# Mutating a nanobody against a Parcubacteria acylphosphatase

Target, acylphosphatase from the Parcubacteria group: MKNIVRIRIRITGRVQGVGFRYFVRDAARKYYIKGLVKNNSDGSLEIDAESTRTNILSFIEEIKRGPAFSKVDQCETAVQEKTKGYSAFRVE

Starting nanobody, numbered sequentially along the chain: QVQLQESGGGLVQAGGSLRLSCVASGRISSDYDYVWFRQAPGKERKFVAAILLGETFYAESVKGRFTISRDNAKNTVHLQMNSLKPEDTAVYYCHSGYEDDDDQYWGKGTQVTVSS

Backbone model:
Amino acid sequence: MKNIVRIRIRITGRVQGVGFRYFVRDAARKYYIKGLVKNNSDGSLEIDAESTRTNILSFIEEIKRGPAFSKVDQCETAVQEKTKGYSAFRVE
Amino acid sequence: QVQLQESGGGLVQAGGSLRLSCVASGRISSDYDYVWFRQAPGKERKFVAAILLGETFYAESVKGRFTISRDNAKNTVHLQMNSLKPEDTAVYYCHSGYEDDDDQYWGKGTQVTVSS
């Protein structure tokens, strides 16, 4: 069984109202990521992502670029001790 | 199977530095991921720093102060901790695993205490 990494990602900048959550969903499908993405009340974007480490790294590189008209100021990551076992990727 | 042993913890004044080491033994691969976690009394374990396929990651609270590095020749991962704060007081744990392996390997932890 492959070792699944869970990583939480918080993205700040001009990242709400620019289609970023759907950009993240599309990237998650491309790189076989399970988890979720949501807008935070402080204007940031929160992602909880589970996959192999190779897929996670490719995913992170893509979401750092963001969709047109976005501006990523910071991309904070936190590797998690335990997985949650997501079965799909959800936009919340 | 891999065995991990942390060392380098201790008591240090705020603003000081410590260097933690994690020595891995047993069946070891350059493909291992290494993660440092820490746990303050009564708190859950929290991420500190990681190496995933040669890429480094840091918790925001330690970015710029801590540096994770790997010495493949000695099968050792280091955490250089500079500008230490009382909030860094915790037991620090080394964690490792293969991408294609169910096994998760933990050290016993090393205590870091930062006094003001």

All structures and effects described here come from computational predictions assessed at the interface, not from measurements.

## Step 1: D31Y, D33E, V35S, L53W

Carrying D31Y, D33E, V35S and L53W, the modelled complex appeared far less stable than the starting one. In the binder's CDR1, D31 had made a backbone hydrogen bond to target R53, D33 had formed a salt bridge with that arginine, and V35 had rested on target V79. CDR2's L53 had covered target R53, T54 and L57, all helical. The variant could not be placed reliably, leaving the responsible mutation unknown.

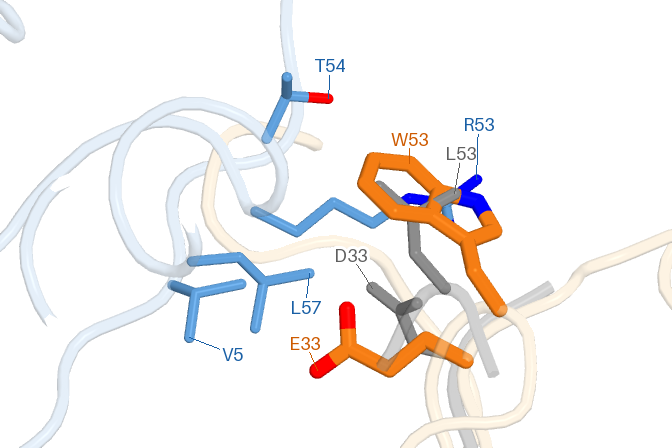
L53W and D33E overlaid on the earlier pose, with old side chains gray, new ones orange and target V5, R53, T54 and L57 blue. Dashes in these pictures mark polar contacts in a single prediction; some don't hold up in repeat predictions, and the text doesn't count them.

## Step 2: A50L, L53A, E99Q, D100F

With A50L, L53A, E99Q and D100F introduced, predicted affinity fell sharply from that of the current lead, still the starting nanobody. Binder A50 and D100 had only grazed target V79 and M1, respectively. No dependable pose emerged, but trimming binder L53 and neutralizing CDR3's E99, another salt-bridge partner of target R53, were both plausible costs.

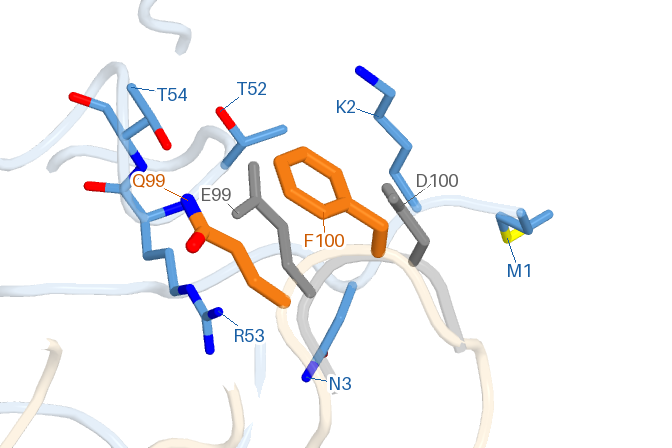
E99Q and D100F overlaid on the earlier pose, with target M1, K2, N3 and R53.

## Step 3: D33S, A59T, D100Y, D102N

The sequence containing D33S, A59T, D100Y and D102N was predicted to bind far more loosely. Binder A59, D100 and D102 had made little or no contact, whereas serine at 33 gave up the charge paired with target R53. That made D33S a suspect, though the uncertain structure could not confirm it.

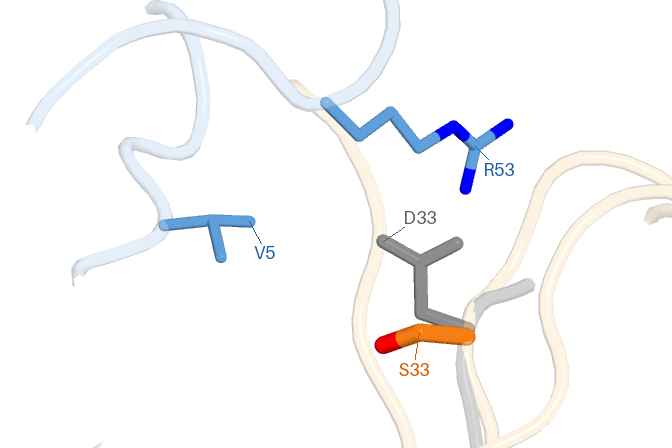
D33S overlaid on the earlier pose, with target V5 and R53.

## Step 4: A59H

Carrying A59H, the modelled complex appeared less stable than the current lead. This CDR2 alanine had just brushed T77 on a target strand. A histidine ring may have been too bulky there, although the variant's position was too uncertain to tell.

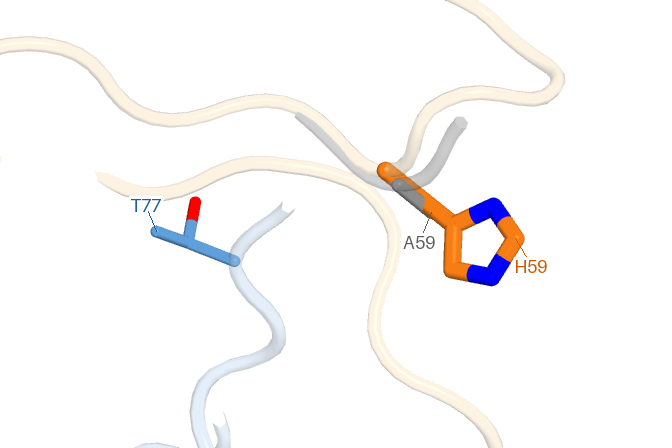
A59H beside target T77.

## Step 5: D31N, Y32V, V35L, F57I

With D31N, Y32V, V35L and F57I introduced, predicted affinity dropped steeply. Binder D31 and, faintly, Y32 had met target R53, while binder V35 and F57 had made hydrophobic contacts, the former with target V79 and the latter with L57 and I60. Reshaping those side chains may have spoiled the fit, but there was no trustworthy pose to inspect.

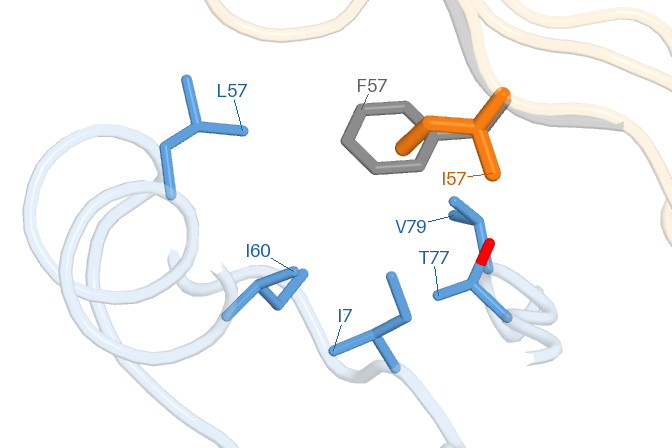
F57I overlaid on the earlier pose, with target L57, I60, T77 and V79.

## Step 6: L52I, E99D, D100Y, D101P

The sequence containing L52I, E99D, D100Y and D101P was predicted to bind far more tightly and became the current lead. In CDR2, I52 settled against target L57, which the leucine had only skimmed.

CDR3 now engaged the target's N-terminal loop. The shorter D99 kept the salt bridge to target R53, added one to K2 and made a backbone-to-backbone hydrogen bond with N3. Where aspartates had hardly reached target M1, binder Y100 lay against M1 and K2, and P101 against N3. Binder Y98 also gained contact with target R53, and Q104 with N3. Proline may have stiffened the loop in a useful shape, but the credit belonged to the set as a whole.

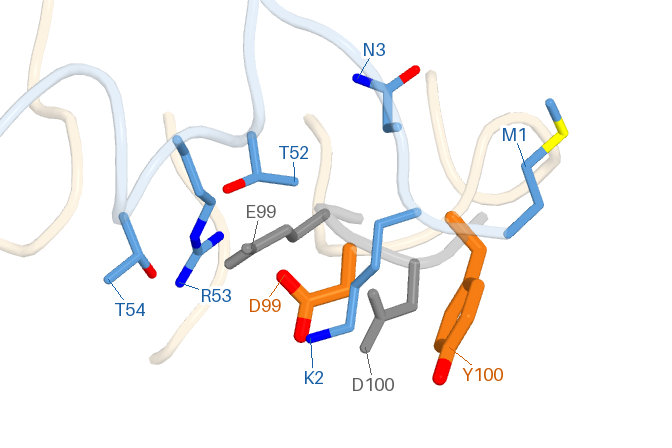
E99D and D100Y with target M1, K2, N3 and R53.

## Step 7: P101R

Carrying P101R, the modelled complex appeared much less stable than the current lead and lacked a well-defined pose. The proline had sat against target N3. Losing its ring probably loosened CDR3, and a positive charge near target K2 may have added to the cost.

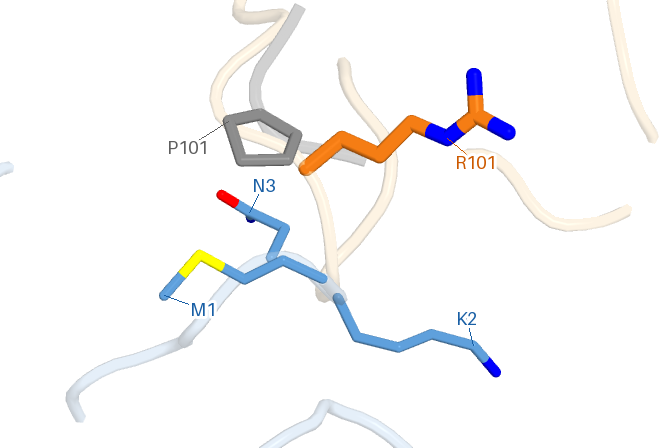
P101R overlaid on the earlier pose, with target M1, K2 and N3.

## Step 8: I52R, Y98F, Y100L, P101V

With I52R, Y98F, Y100L and P101V introduced, predicted affinity fell heavily. Arginine replaced the binder's hydrophobic contact with target L57, while the CDR3 mutations altered side chains lying on target R53, M1, K2 and N3. Without a credible pose, these effects could not be separated.

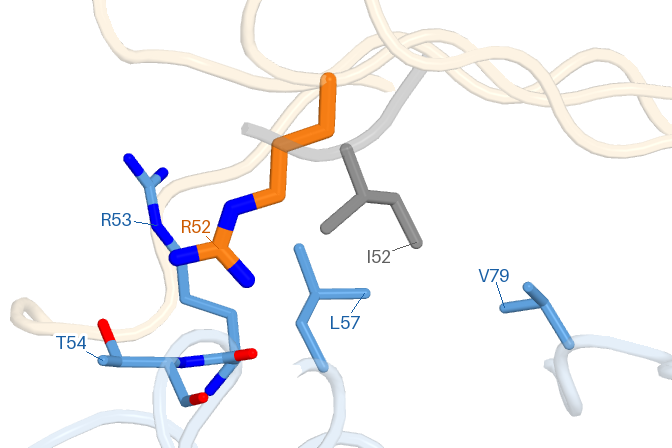
I52R overlaid on the earlier pose, with target R53, T54, L57 and V79.

## Step 9: L53E

The sequence containing L53E was predicted to bind much more loosely. Glutamate might have paired with target R53, but no convincing arrangement appeared. The binder's leucine had covered target R53, T54 and L57, so this stretch of helix probably needed a nonpolar partner of about that size.

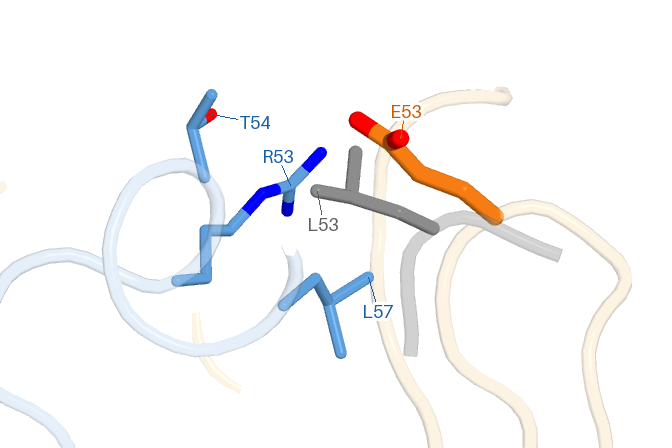
L53E overlaid on the earlier pose, with target R53, T54 and L57.

## Step 10: D33L, F57L, Y98G, P101E

Carrying D33L, F57L, Y98G and P101E, the modelled complex appeared far less stable. The binder gave up D33's salt bridge to target R53, the aromatic rings on target L57 and R53, and the proline against target N3. Its placement became uncertain, and no single loss could be blamed.

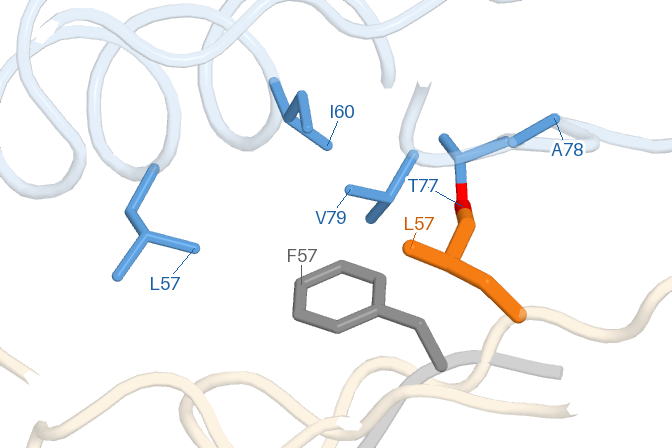
F57L with target L57, I60, T77 and V79.

## Step 11: D33E, A50P, G97A, P101I

With D33E, A50P, G97A and P101I introduced, predicted affinity declined sharply. Binder A50 had been marginal and G97 had made no lasting contact. Glutamate at 33 kept the charge facing target R53 but lengthened its reach, while the other mutations each added or removed a proline or glycine. Altered backbone shape was a possible cause, with no firm pose to check it against.

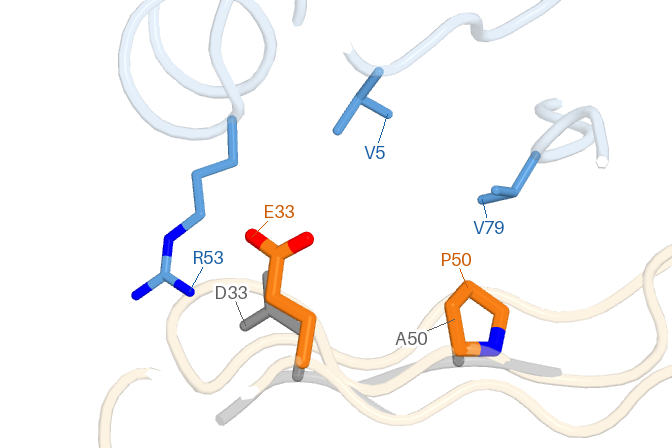
D33E and A50P overlaid on the earlier pose, with target V5, R53 and V79.

## Step 12: F57L

The sequence containing F57L alone was predicted to bind far more loosely, with no reliable orientation. The binder's CDR2 phenylalanine had pressed against target L57. Since leucine is also hydrophobic, the broad, flat ring probably mattered, consistent with the isoleucine variant in step 5.

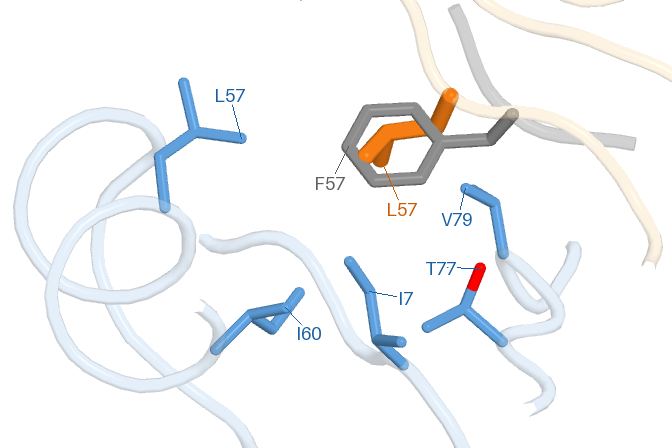
F57L with target I7, L57, I60, T77 and V79.

## Step 13: Y98S

Carrying Y98S, the modelled complex appeared far more stable, and this design became the current lead. The CDR3 tyrosine had leaned on target R53, whereas serine only grazed R53 and N3. Binder I52 and D99 now closed onto that arginine, suggesting that the ring had been in their way. Glycine at 98 had come with other mutations in step 10, so it had not tested this idea.

The gain came despite lost contacts between binder L53 and target T54, binder Y100 and target M1, and binder Q104 and target N3. Binder E55 also ended up near the like-charged target E61.

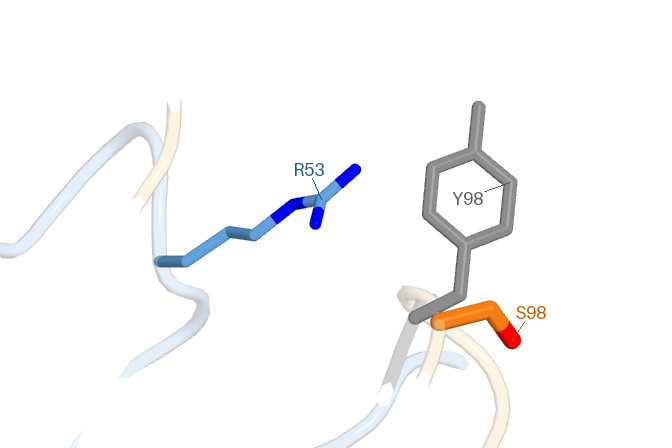
Y98S beside target R53.

## Step 14: D31Q, D33G, E55F, D99Q

With D31Q, D33G, E55F and D99Q introduced, predicted affinity fell far below the current lead's. Replacing binder E55 removed a possible repulsion with target E61, but the other mutations stripped away the aspartates facing target R53 and K2. That loss of complementary charge may have dominated, though the structure was too uncertain to show it.

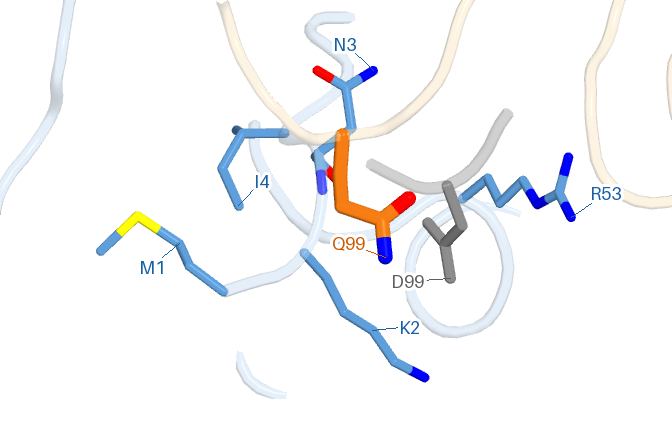
D99Q overlaid on the earlier pose, with target K2, N3 and R53.

## Step 15: I52L, E55R, P101D, Q104E

The sequence containing I52L, E55R, P101D and Q104E was predicted to bind more loosely. Binder R55 formed a salt bridge with target E61 and rested on L57, though it also approached the positive K64. Binder L53, F57 and S98 gained contacts along the same helix.

However, binder L52 lost the isoleucine's close fit against target R53 and L57, and D101 and E104 only skimmed the target's N-terminal loop. Binder D99 lost its salt bridge to target K2, and D31 its hydrogen bond to R53. These losses apparently outweighed the gains.

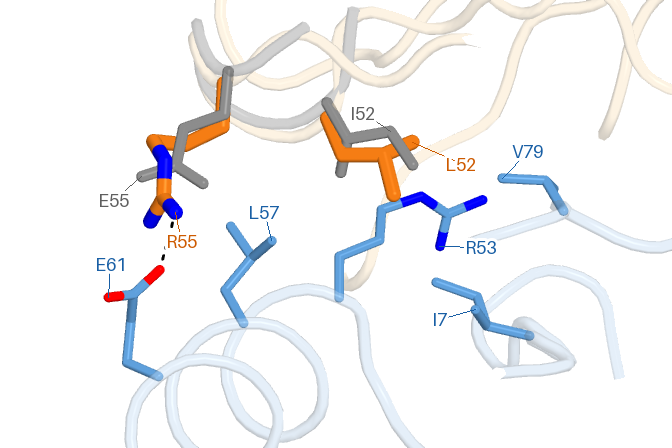
I52L and E55R with target R53, L57, E61 and V79.

## Step 16: D33L

Carrying D33L alone, the modelled complex appeared much less stable and had no dependable pose. The CDR1 aspartate had both lain against target R53 and paired with its charge. Leucine has a similar shape but no charge, pointing to the salt bridge as the important feature.

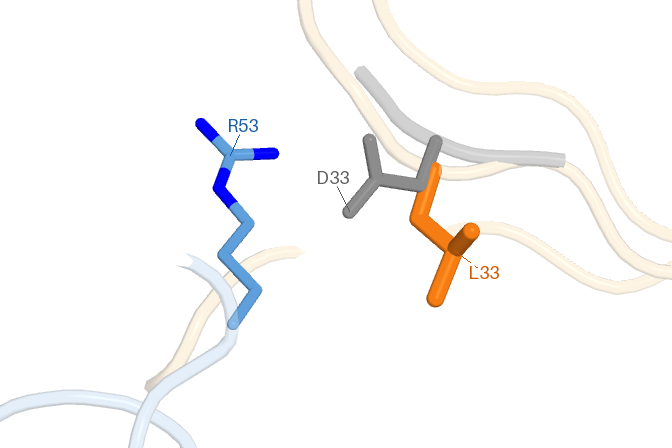
D33L overlaid on the earlier pose, with target R53.

## Step 17: I52Y

With I52Y introduced, predicted affinity dropped steeply. The CDR2 isoleucine had fitted against target R53 and L57. The variant could not be positioned with confidence, but tyrosine, like arginine in step 8, was probably too large for the space.

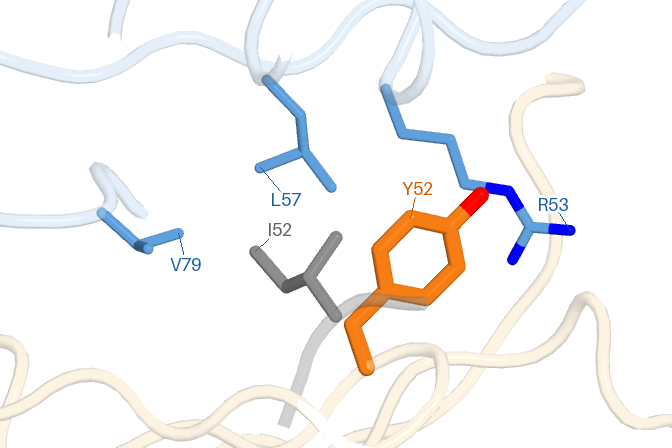
I52Y overlaid on the earlier pose, with target R53, L57 and V79.

## What this target wants from a binder

The best design came from step 13 and carried L52I, Y98S, E99D, D100Y and D101P. It had a confidently modelled interface and was predicted to bind far more tightly than the starting nanobody.

Final sequence: QVQLQESGGGLVQAGGSLRLSCVASGRISSDYDYVWFRQAPGKERKFVAAIILGETFYAESVKGRFTISRDNAKNTVHLQMNSLKPEDTAVYYCHSGSDYPDDQYWGKGTQVTVSS

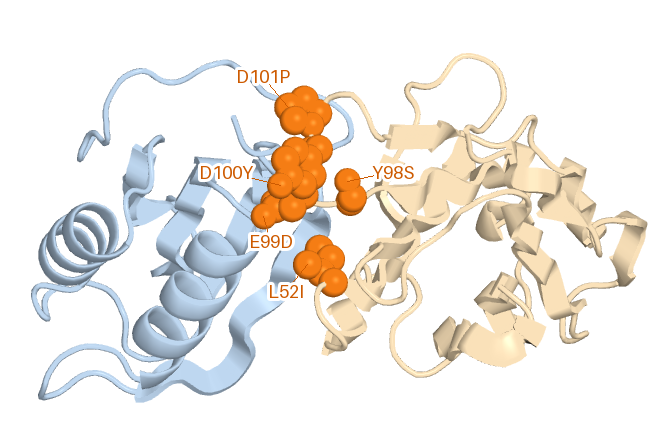
The whole final complex, with the target pale blue, the binder pale orange and side chains that differ from the start as orange spheres.

The predictions favored a binder organized around target R53, with aspartate at 33 for the salt bridge, a backbone hydrogen bond from D31, and a small serine at 98. Along the same helix, target L57 was best met by binder I52, L53 and the aromatic F57. At the target's N-terminus, they favored D99 pairing with K2 and bonding to the backbone of N3, supported by P101. Binder Y100 arrived with these but was never tested alone.

Binder V35, F37, R45, F47 and W106 covered target A78 through E81, with R45 and target E81 forming a salt bridge, although no single mutation probed this patch. Binder E55 and E60 remained near target E61 and E76, and the value of relieving those like charges stayed unsettled.

The predictions argued against removing the charge at binder position 33, placing glutamate at 53, losing the ring at 57, putting bulky side chains at 52, 59 or 98, and exchanging the proline at 101.